The difficulty with this site is that it asks for two kinds of chemistry at once. A small greasy patch of alanine, leucine and tyrosine sits on the target's helices, with acidic glutamates on one side and basic arginines and a lysine on the other. A binder has to cover the patch while placing the right charge at each edge.

The target is the Ner winged helix-turn-helix DNA-binding domain-containing protein from Eubacteriales, possibly one domain of it. The binder is a 78-residue three-helix minibinder. Nothing here was tested at the bench: the structures are computed, and each better-or-worse call comes from a structure prediction model's own rating of the interface.

Target sequence: MGKSDSTGKGMKPEEIRAAMYLNRVKLKDIANDAGVSIGRIHQVIYKIGRNKGYRIRPYIAKAIGKTVEEVWPDETNKESGEACQRACL
Starting binder sequence: SEYVEKYIKQLNMIFEIRSEGASKKIQKEVKQLVDELVEKIKKVAKENPNKDKEELEEILDKFMDDAIDKIEEKLAKN

Predicted starting complex, target first:
Amino acid sequence: MGKSDSTGKGMKPEEIRAAMYLNRVKLKDIANDAGVSIGRIHQVIYKIGRNKGYRIRPYIAKAIGKTVEEVWPDETNKESGEACQRACL
Amino acid sequence: SEYVEKYIKQLNMIFEIRSEGASKKIQKEVKQLVDELVEKIKKVAKENPNKDKEELEEILDKFMDDAIDKIEEKLAKN
């Protein structure tokens, strides 16, 4: 049994991309949905530059069927999105 | 080469995700396919040493779609 409670470690860029391929989601699809360039999505996934893209992360996570916390658990995500977390409960 | 290693890691992750729960025999068969696909990724990069980042990513993205089709086909047969 190799599985543990390590699901909280998030996903490496390669894992995010693998999930995108498995869900047949392209970078351009996420970029269009989020209203940003393809390069911006790439930067957020691969952690290039200083912009963490907190507003963009929900679009990436949604595209691969994960929550933002599952992908980036060590970072705050609640204030960067437009999602109405409590109102949607 | 850094791009090549990223794509190889992605393919191996796809293998682990899709082969989880499969029998040892099926995992071995899919792993053999994945190893062949890894070698093809290296060949694509070697044949396109002067392609810019966007051109190479477009080529490798299409390759990844084809690779996943093959992996899923092999898994569905078993």

In the starting model, binder helix 1 laid Ile14 over the target's Ala18, Tyr21 and Leu22, with Met13 against Glu15, Ile17 and Arg18 on Leu22, and Gln10 hydrogen-bonded to Tyr46. Binder helix 3 supplied acids: Asp61 paired with the target's Arg17, Asp65 with Lys26 and Asp69 with Arg24. Met64 and Ile68 covered Tyr21 between them. Each round below changed the parent, meaning the best design so far.

Round 1: Met13Phe

Met13Phe was predicted to be deleterious, so the parent stayed as it was. Met13, on binder helix 1, had rested against the target's Glu15. With Phe the model no longer settled on a reliable interface, so no new contacts can be read. One plausible reason is that a bulky, rigid ring fits less easily here than flexible Met.

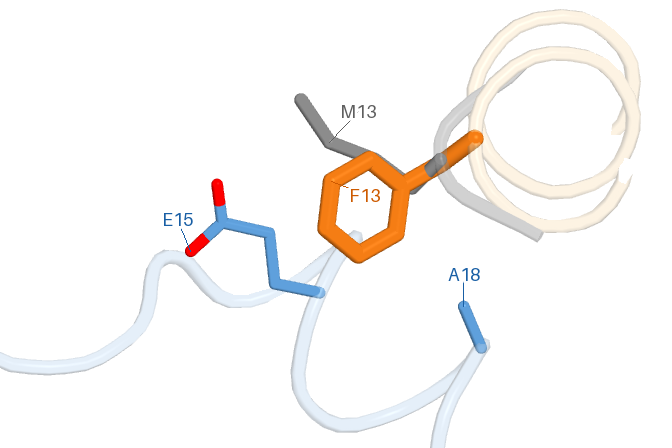
Met13Phe on the binder, with the old side chain in gray, the new one in orange and the target's Glu15 and Ala18 in blue. Throughout, dashed lines are the polar contacts of just the one model drawn; the text counts only contacts that most of the models share.

Round 2: Tyr7Phe, Glu16Lys and Lys40Glu

This trio outperformed the parent in silico, and all three substitutions were carried forward. Tyr7 had only grazed the target's Arg17 and Tyr21, and Phe7 still grazed Tyr21. Binder positions 16 and 40 had no steady target contact before or after. Elsewhere, binder Glu57 lost its hydrogen bond to the target's His42. The contacts don't explain the gain, and it can't be assigned to any one change.

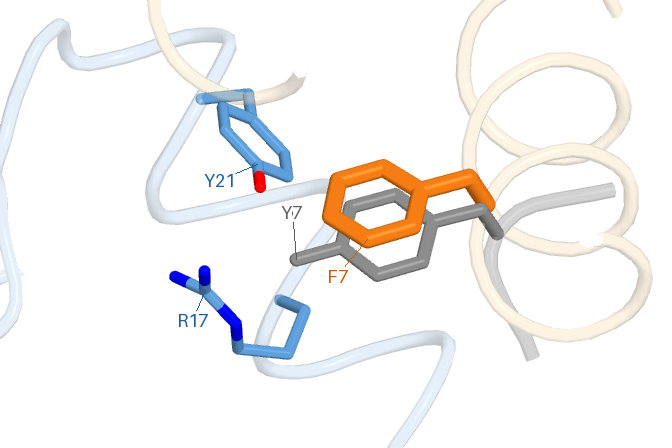
Tyr7Phe on the binder, near the target's Arg17 and Tyr21.

Round 3: Val4Glu, Leu11Met, Lys31Asp and Asp65Glu

Together these were expected to give a weaker binder, and the parent was kept. Positions 4, 11 and 31 had no steady target contact either way. On helix 3, Asp65 had been bridging the target's Arg24 and Lys26, whereas Glu65 held only Lys26. Binder Glu72 also lost its salt bridge to Arg24. Weaker charge pairing at Arg24 may have contributed, since Glu has the same charge as Asp but a longer side chain.

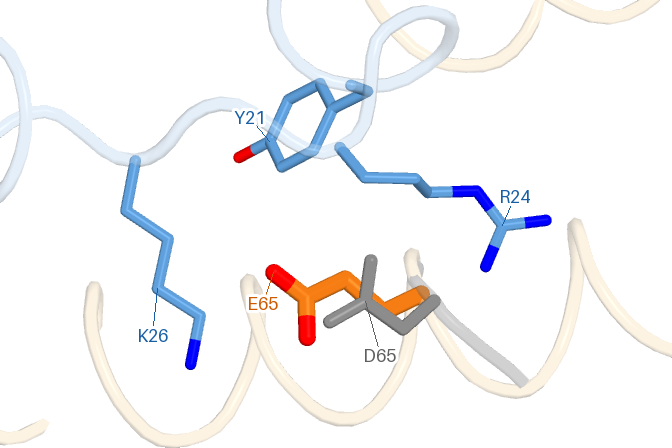
Asp65Glu on the binder, beside the target's Tyr21, Arg24 and Lys26.

Round 4: Met13Arg, Ile14Leu, Asp65Asn and Ile68Leu

Predicted affinity was far lower, and none of the four was kept. In the parent, Met13 touched the target's Glu15 and Ala18, Ile14 covered Ala18, Tyr21 and Leu22, Asp65 paired with Arg24 and Lys26, and Ile68 lay on Tyr21, Leu22 and Arg24. The model lost confidence in the whole interface. Asn65 has no charge to offer two basic residues, which probably hurt, but the four effects can't be separated.

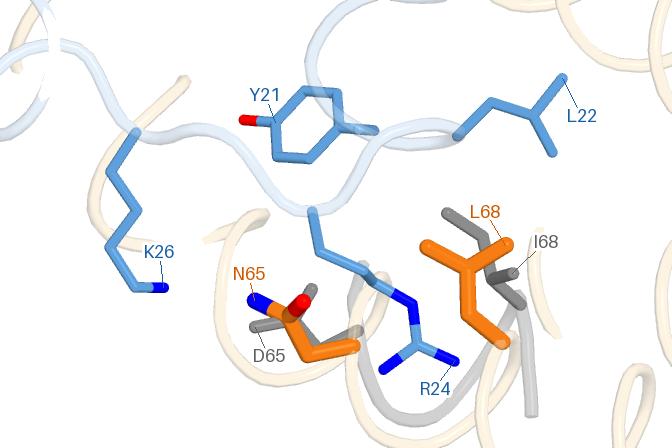
Ile68Leu and Asp65Asn on the binder, near the target's Tyr21, Leu22, Arg24 and Lys26.

Round 5: Tyr3Met

Tyr3Met, tried alone, was predicted to be beneficial and joined the parent. Neither Tyr3 nor Met3 had a steady contact with the target. The one recorded change was elsewhere, where binder Asp61 gained a salt bridge to the target's Lys26. How a residue away from the interface would bring that about is not clear from the contacts.

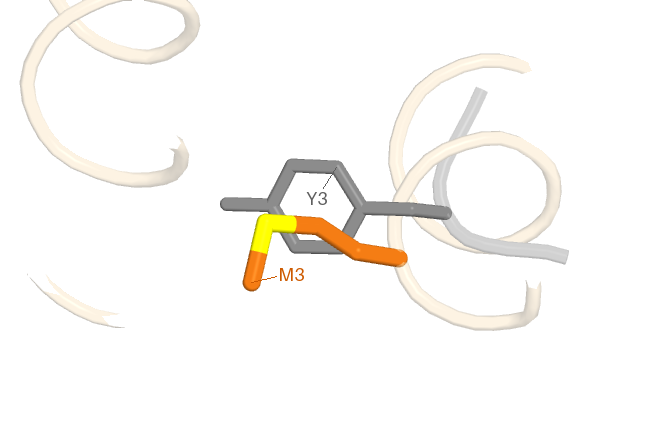
Tyr3Met on the binder, with no target residue close enough to be drawn.

Round 6: Met64Lys

Met64Lys underperformed badly in silico, and the parent kept its Met. Met64, on helix 3, had covered the ring of the target's Tyr21. With Lys there, the model could not place the binder reliably. This was a single substitution, so the loss belongs to it; a likely reason is that a charged side chain replaced a greasy one against an aromatic ring.

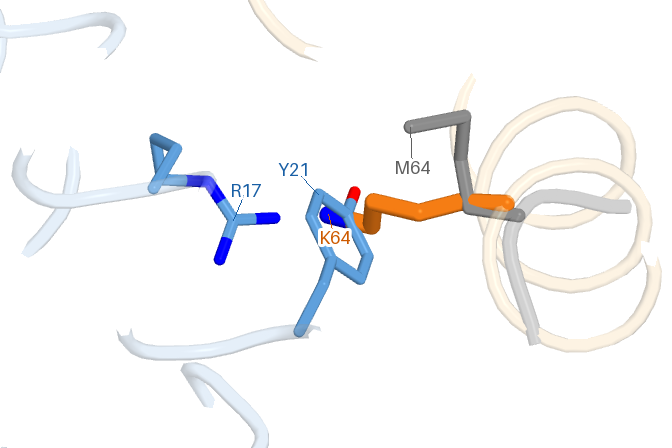
Met64Lys on the binder, laid onto the earlier design's pose near the target's Arg17 and Tyr21.

Round 7: Gln10Val, Ile14Leu, Ile17Arg and Asp65Glu

The set was predicted to be deleterious and was dropped. Val10 gained the target's Ala18 and Tyr21 but gave up Gln10's hydrogen bond to Tyr46. Leu14 kept all of Ile14's contacts. Arg17 only grazed Glu15 and Leu22, where Ile17 had sat firmly on Leu22. Glu65 again held Lys26 without Arg24, and binder Asp61 lost its bridge to Lys26. Swapping a greasy residue for a charged one at position 17 may be part of the cost.

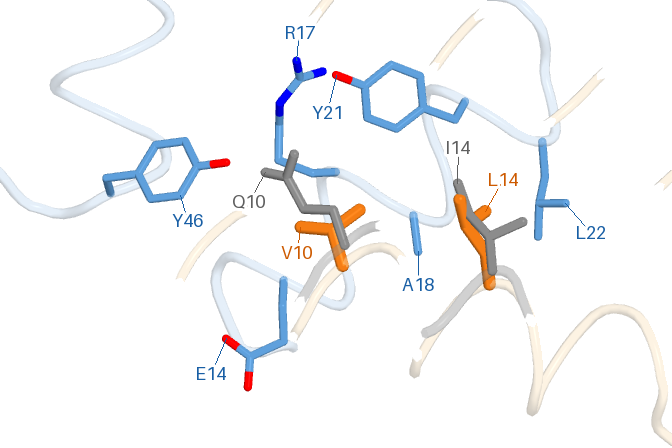
Gln10Val and Ile14Leu on the binder, near the target's Glu14, Arg17, Ala18, Tyr21, Leu22 and Tyr46.

Round 8: Ile14Leu, Arg18Phe and Glu57Asp

A much weaker binder was expected from this combination, so the parent stood. Yet Leu14 still covered the target's Ala18, Tyr21 and Leu22, and Phe18 still lay on Leu22 as Arg18 had. Glu57's light touch on Leu27 and His42 vanished with Asp, and binder Gln10 lost its hydrogen bond to Tyr46. These small changes don't account for so large a drop.

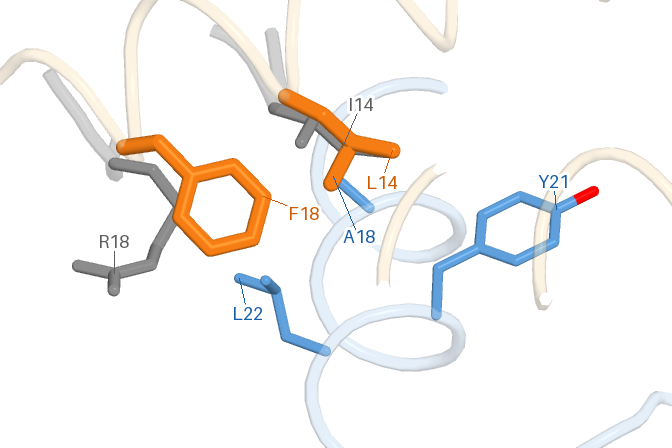
Ile14Leu and Arg18Phe on the binder, near the target's Ala18, Tyr21 and Leu22.

Round 9: Met13Gln, Arg18His and Glu72Asp

Predicted affinity was lower, and nothing was carried forward. Gln13 kept the target's Glu14 and Glu15 but lost Ala18, which Met13 had also covered. His18 stayed on Leu22, and Asp72 kept Glu72's salt bridge to Arg24. Polar Gln is a poorer match for Ala18 than Met, which may explain some of the loss.

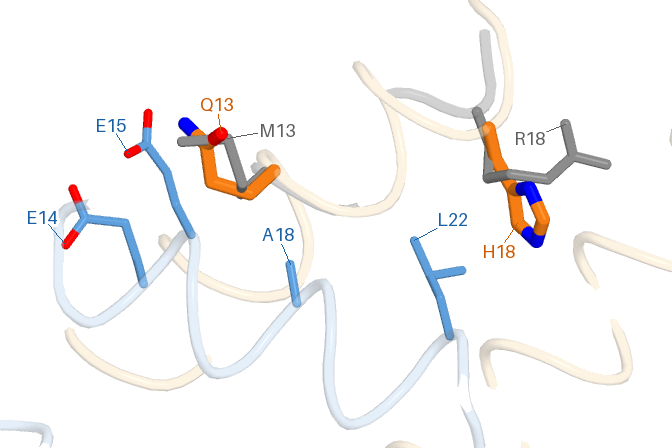
Met13Gln and Arg18His on the binder, near the target's Glu14, Glu15, Ala18 and Leu22.

Round 10: Met13Phe, Ile17Val and Arg18Trp

These three underperformed the parent by a wide margin in silico and were discarded. Met13 had contacted the target's Glu14, Glu15 and Ala18, while Ile17 and Arg18 had both lain on Leu22. No dependable interface was modelled afterwards. Two large aromatics may have crowded helix 1, and Phe13 had already done poorly alone, but the shares of Val17 and Trp18 are unknown.

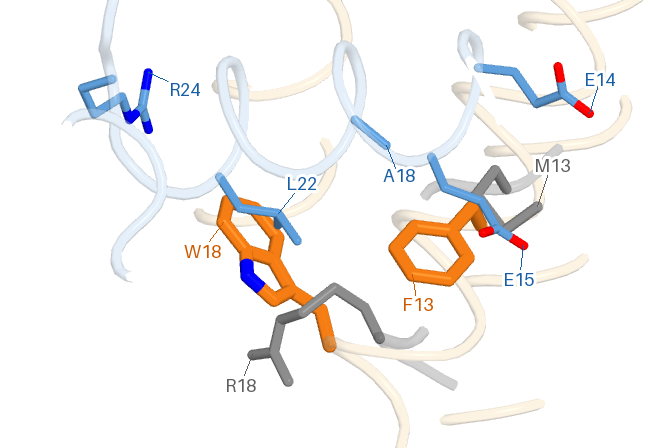
Met13Phe and Arg18Trp on the binder, near the target's Glu14, Glu15, Ala18, Leu22 and Arg24.

Round 11: Met13Lys, Glu57Tyr and Asp61Gln

The combination was predicted to be strongly deleterious, leaving the parent unchanged. Asp61 had been doing a lot: salt bridges to the target's Arg17 and Lys26, plus a hydrogen bond and packing to Tyr21. Gln61 cannot form those salt bridges, a probable factor. The model again gave no trustworthy interface, so the parts played by Lys13 and Tyr57 stay open.

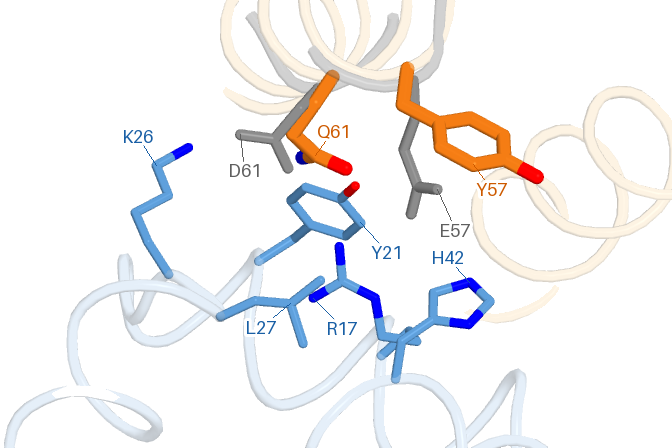
Asp61Gln and Glu57Tyr on the binder, laid onto the earlier design's pose near the target's Arg17, Tyr21, Lys26, Leu27 and His42.

Round 12: Asp61Gly

On its own, Asp61Gly was expected to make a far weaker binder, and Asp61 was retained. Gly61 merely brushed the target's Tyr21; both salt bridges and the hydrogen bond were gone. Binder Glu57 picked up a salt bridge to Arg17, but that did not make up for the loss. Having no side chain, Gly offers neither charge nor surface here.

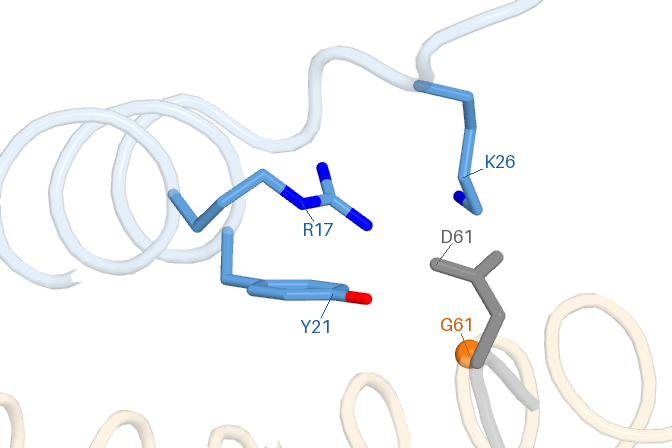
Asp61Gly on the binder, near the target's Arg17, Tyr21 and Lys26.

Round 13: Gln10Glu, Ile14Trp and Met64Trp

This trio was predicted to be deleterious, and the parent held. The binder moved to another part of the target: Glu10 paired with Arg55 and hydrogen-bonded to Tyr59, Trp14 reached Ala83, Cys84 and the backbone of Ser80, and Trp64 lay on Tyr54, Arg55 and Cys84. Two bulky Trp side chains may not have fitted the original patch, though the round can't single out a cause.

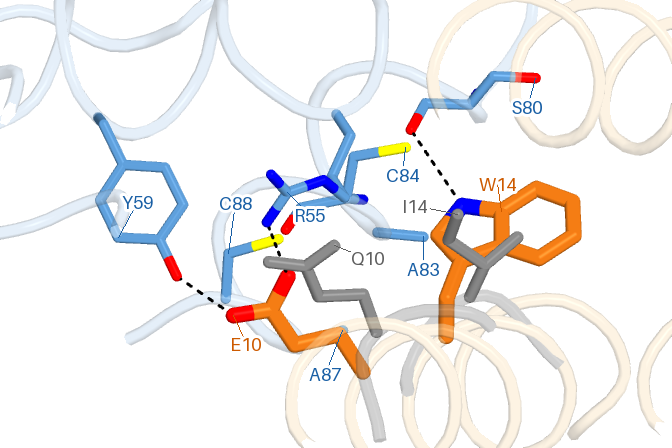
Gln10Glu and Ile14Trp on the binder, with the old binder laid onto the new pose near the target's Arg55, Tyr59, Ser80, Ala83, Cys84, Ala87 and Cys88.

Round 14: Gln10Thr, Arg18Lys and Ile41Leu

The predicted binder was stronger, and all three substitutions entered the parent. Thr10 gave up Gln10's contact with the target's Glu14 and its hydrogen bond to Tyr46, but kept Arg17 and added Ala18 and Tyr21. Lys18 stayed on Leu22 just as Arg18 had, and position 41 had no steady target contact. Small Thr, with its methyl group, may suit the space beside Ala18, though the gain is shared.

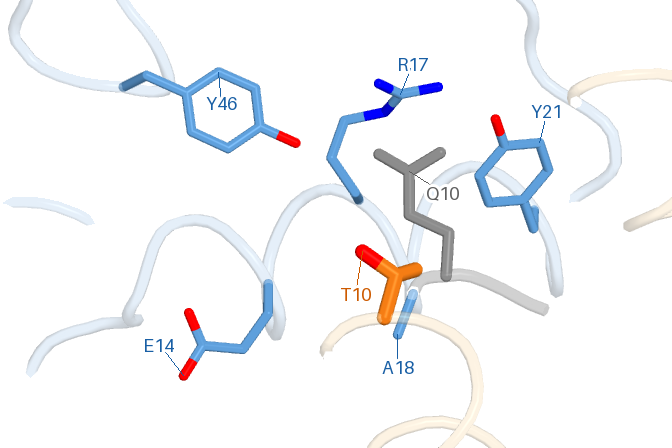
Gln10Thr on the binder, near the target's Glu14, Arg17, Ala18, Tyr21 and Tyr46.

Round 15: Glu57Ile, Met64Phe, Ile68Ala and Asp69Arg

As a group these underperformed in silico, so none was adopted. Ile57 traded a salt bridge with the target's Arg17 for packing on Ile38 and His42, and Phe64 stayed on Tyr21. Ala68 kept Tyr21, also through a backbone hydrogen bond, but lost Leu22. Arg69 lost Asp69's salt bridge to Arg24, leaving only a backbone hydrogen bond to Tyr21. Binder Glu54 gained contacts at Ile38 and Gly39, while Thr10, Met13 and Lys18 each lost one. Putting Arg opposite Arg24 sets like charges together, a likely part of the cost.

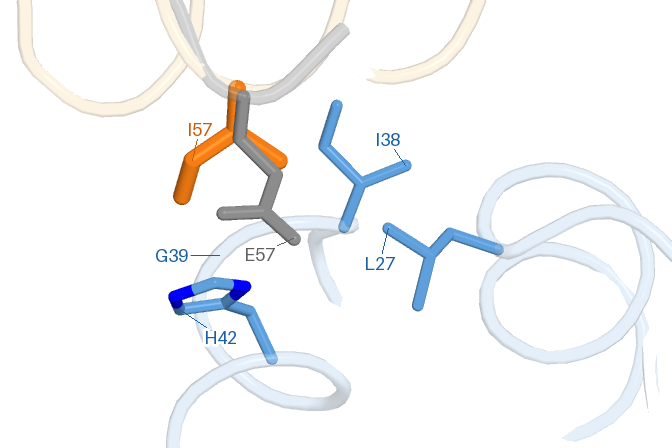
Glu57Ile on the binder, with the old binder laid onto the new pose near the target's Leu27, Ile38, Gly39 and His42.

Round 16: Phe7Pro, Lys9His, Thr10Asp and Asp65Gln

Predicted affinity fell sharply, and the parent was left alone. Asp10 kept the target's Tyr21 but lost Arg17 and Ala18. Gln65 held Arg24 by a hydrogen bond and lost Lys26. His9 grazed Glu14 as Lys9 had, and Pro7 lost its light touch on Tyr21. Binder Asp61 also lost its contacts with Arg17 and Tyr21. Losing the negative charge at position 65 probably mattered, but so might Pro within a helix.

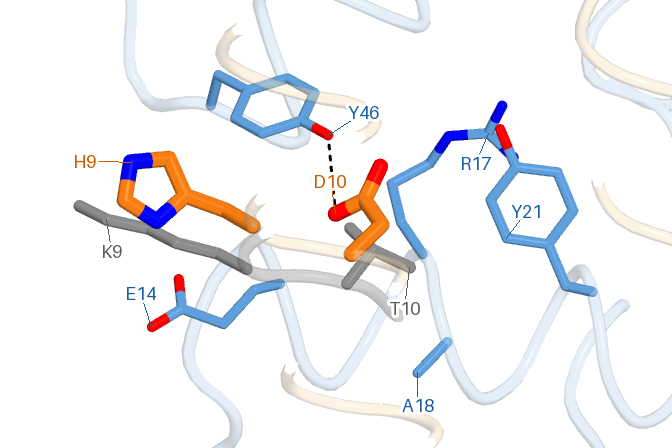
Thr10Asp and Lys9His on the binder, near the target's Glu14, Arg17, Ala18, Tyr21 and Tyr46.

Round 17: Glu5Lys, Lys6Pro, Met13Ile and Glu57Ser

The four together were predicted to be beneficial and were all kept. Ile13 held the same target residues as Met13: Glu14, Glu15 and Ala18. Pro6 only skimmed Glu14 and Tyr46, where Lys6 had packed on Tyr46. Ser57 gave up a salt bridge to Arg17, and position 5 had no steady target contact. On contacts alone this looks like a small loss, so the improvement is unexplained.

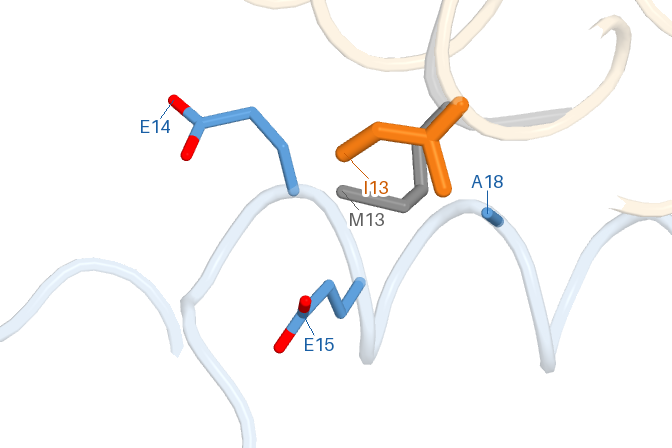
Met13Ile on the binder, near the target's Glu14, Glu15 and Ala18.

What this target wants from a binder

The round 17 design finished as the overall best, and it is predicted to be a far stronger binder than the start.

Final binder sequence: SEMVKPFIKTLNIIFKIKSEGASKKIQKEVKQLVDELVEELKKVAKENPNKDKEELSEILDKFMDDAIDKIEEKLAKN

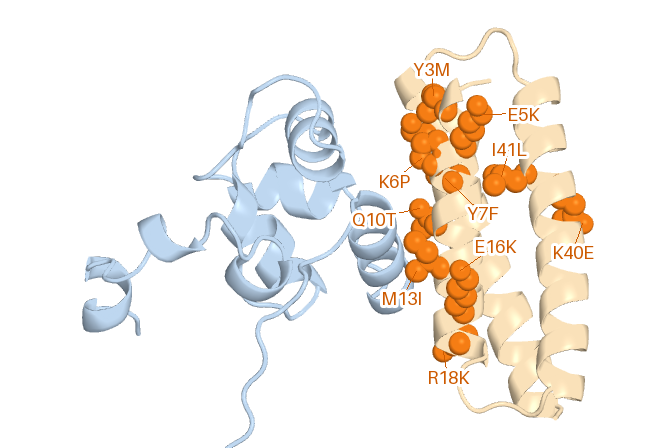
The whole final complex, with the target in pale blue, the binder in pale orange and the side chains that differ from the start as orange spheres.

The predictions favor acids on binder helix 3, facing the target's Arg17, Arg24 and Lys26. Asp61 has the clearest support, since Gly alone cost a great deal and Gln was in another failed set. Asp65 is next: Glu, Asn and Gln all appeared only in losing combinations. Asp69 and Glu72 both pair with Arg24 in the final model, but were tested only in groups.

Between those acids, the target's Tyr21 and Leu22 want greasy cover. Met64 should not become Lys, and the larger Phe and Trp came only with losing sets. Ile68 likewise had no successful replacement, whether Leu or Ala.

On helix 1, Ile14 and Ile17 are best left in place against Ala18, Tyr21 and Leu22, though no round tested either alone. Position 13, beside Glu14, Glu15 and Ala18, favors flexible or branched greasy side chains: Met served well and Ile came in with a gain, while Phe failed alone and Arg, Lys and Gln failed in company. At position 10, Thr arrived with a gain, whereas Val, Glu and Asp did not. Position 18 accepted Lys in place of Arg, while Phe, His and Trp appeared only in losing sets.

Above all, the predictions warn against removing the acids that face the basic edge, putting charge on the greasy patch, or forcing large aromatics into it. Some gains came with changes that never touched the target, so contacts alone don't tell the whole story.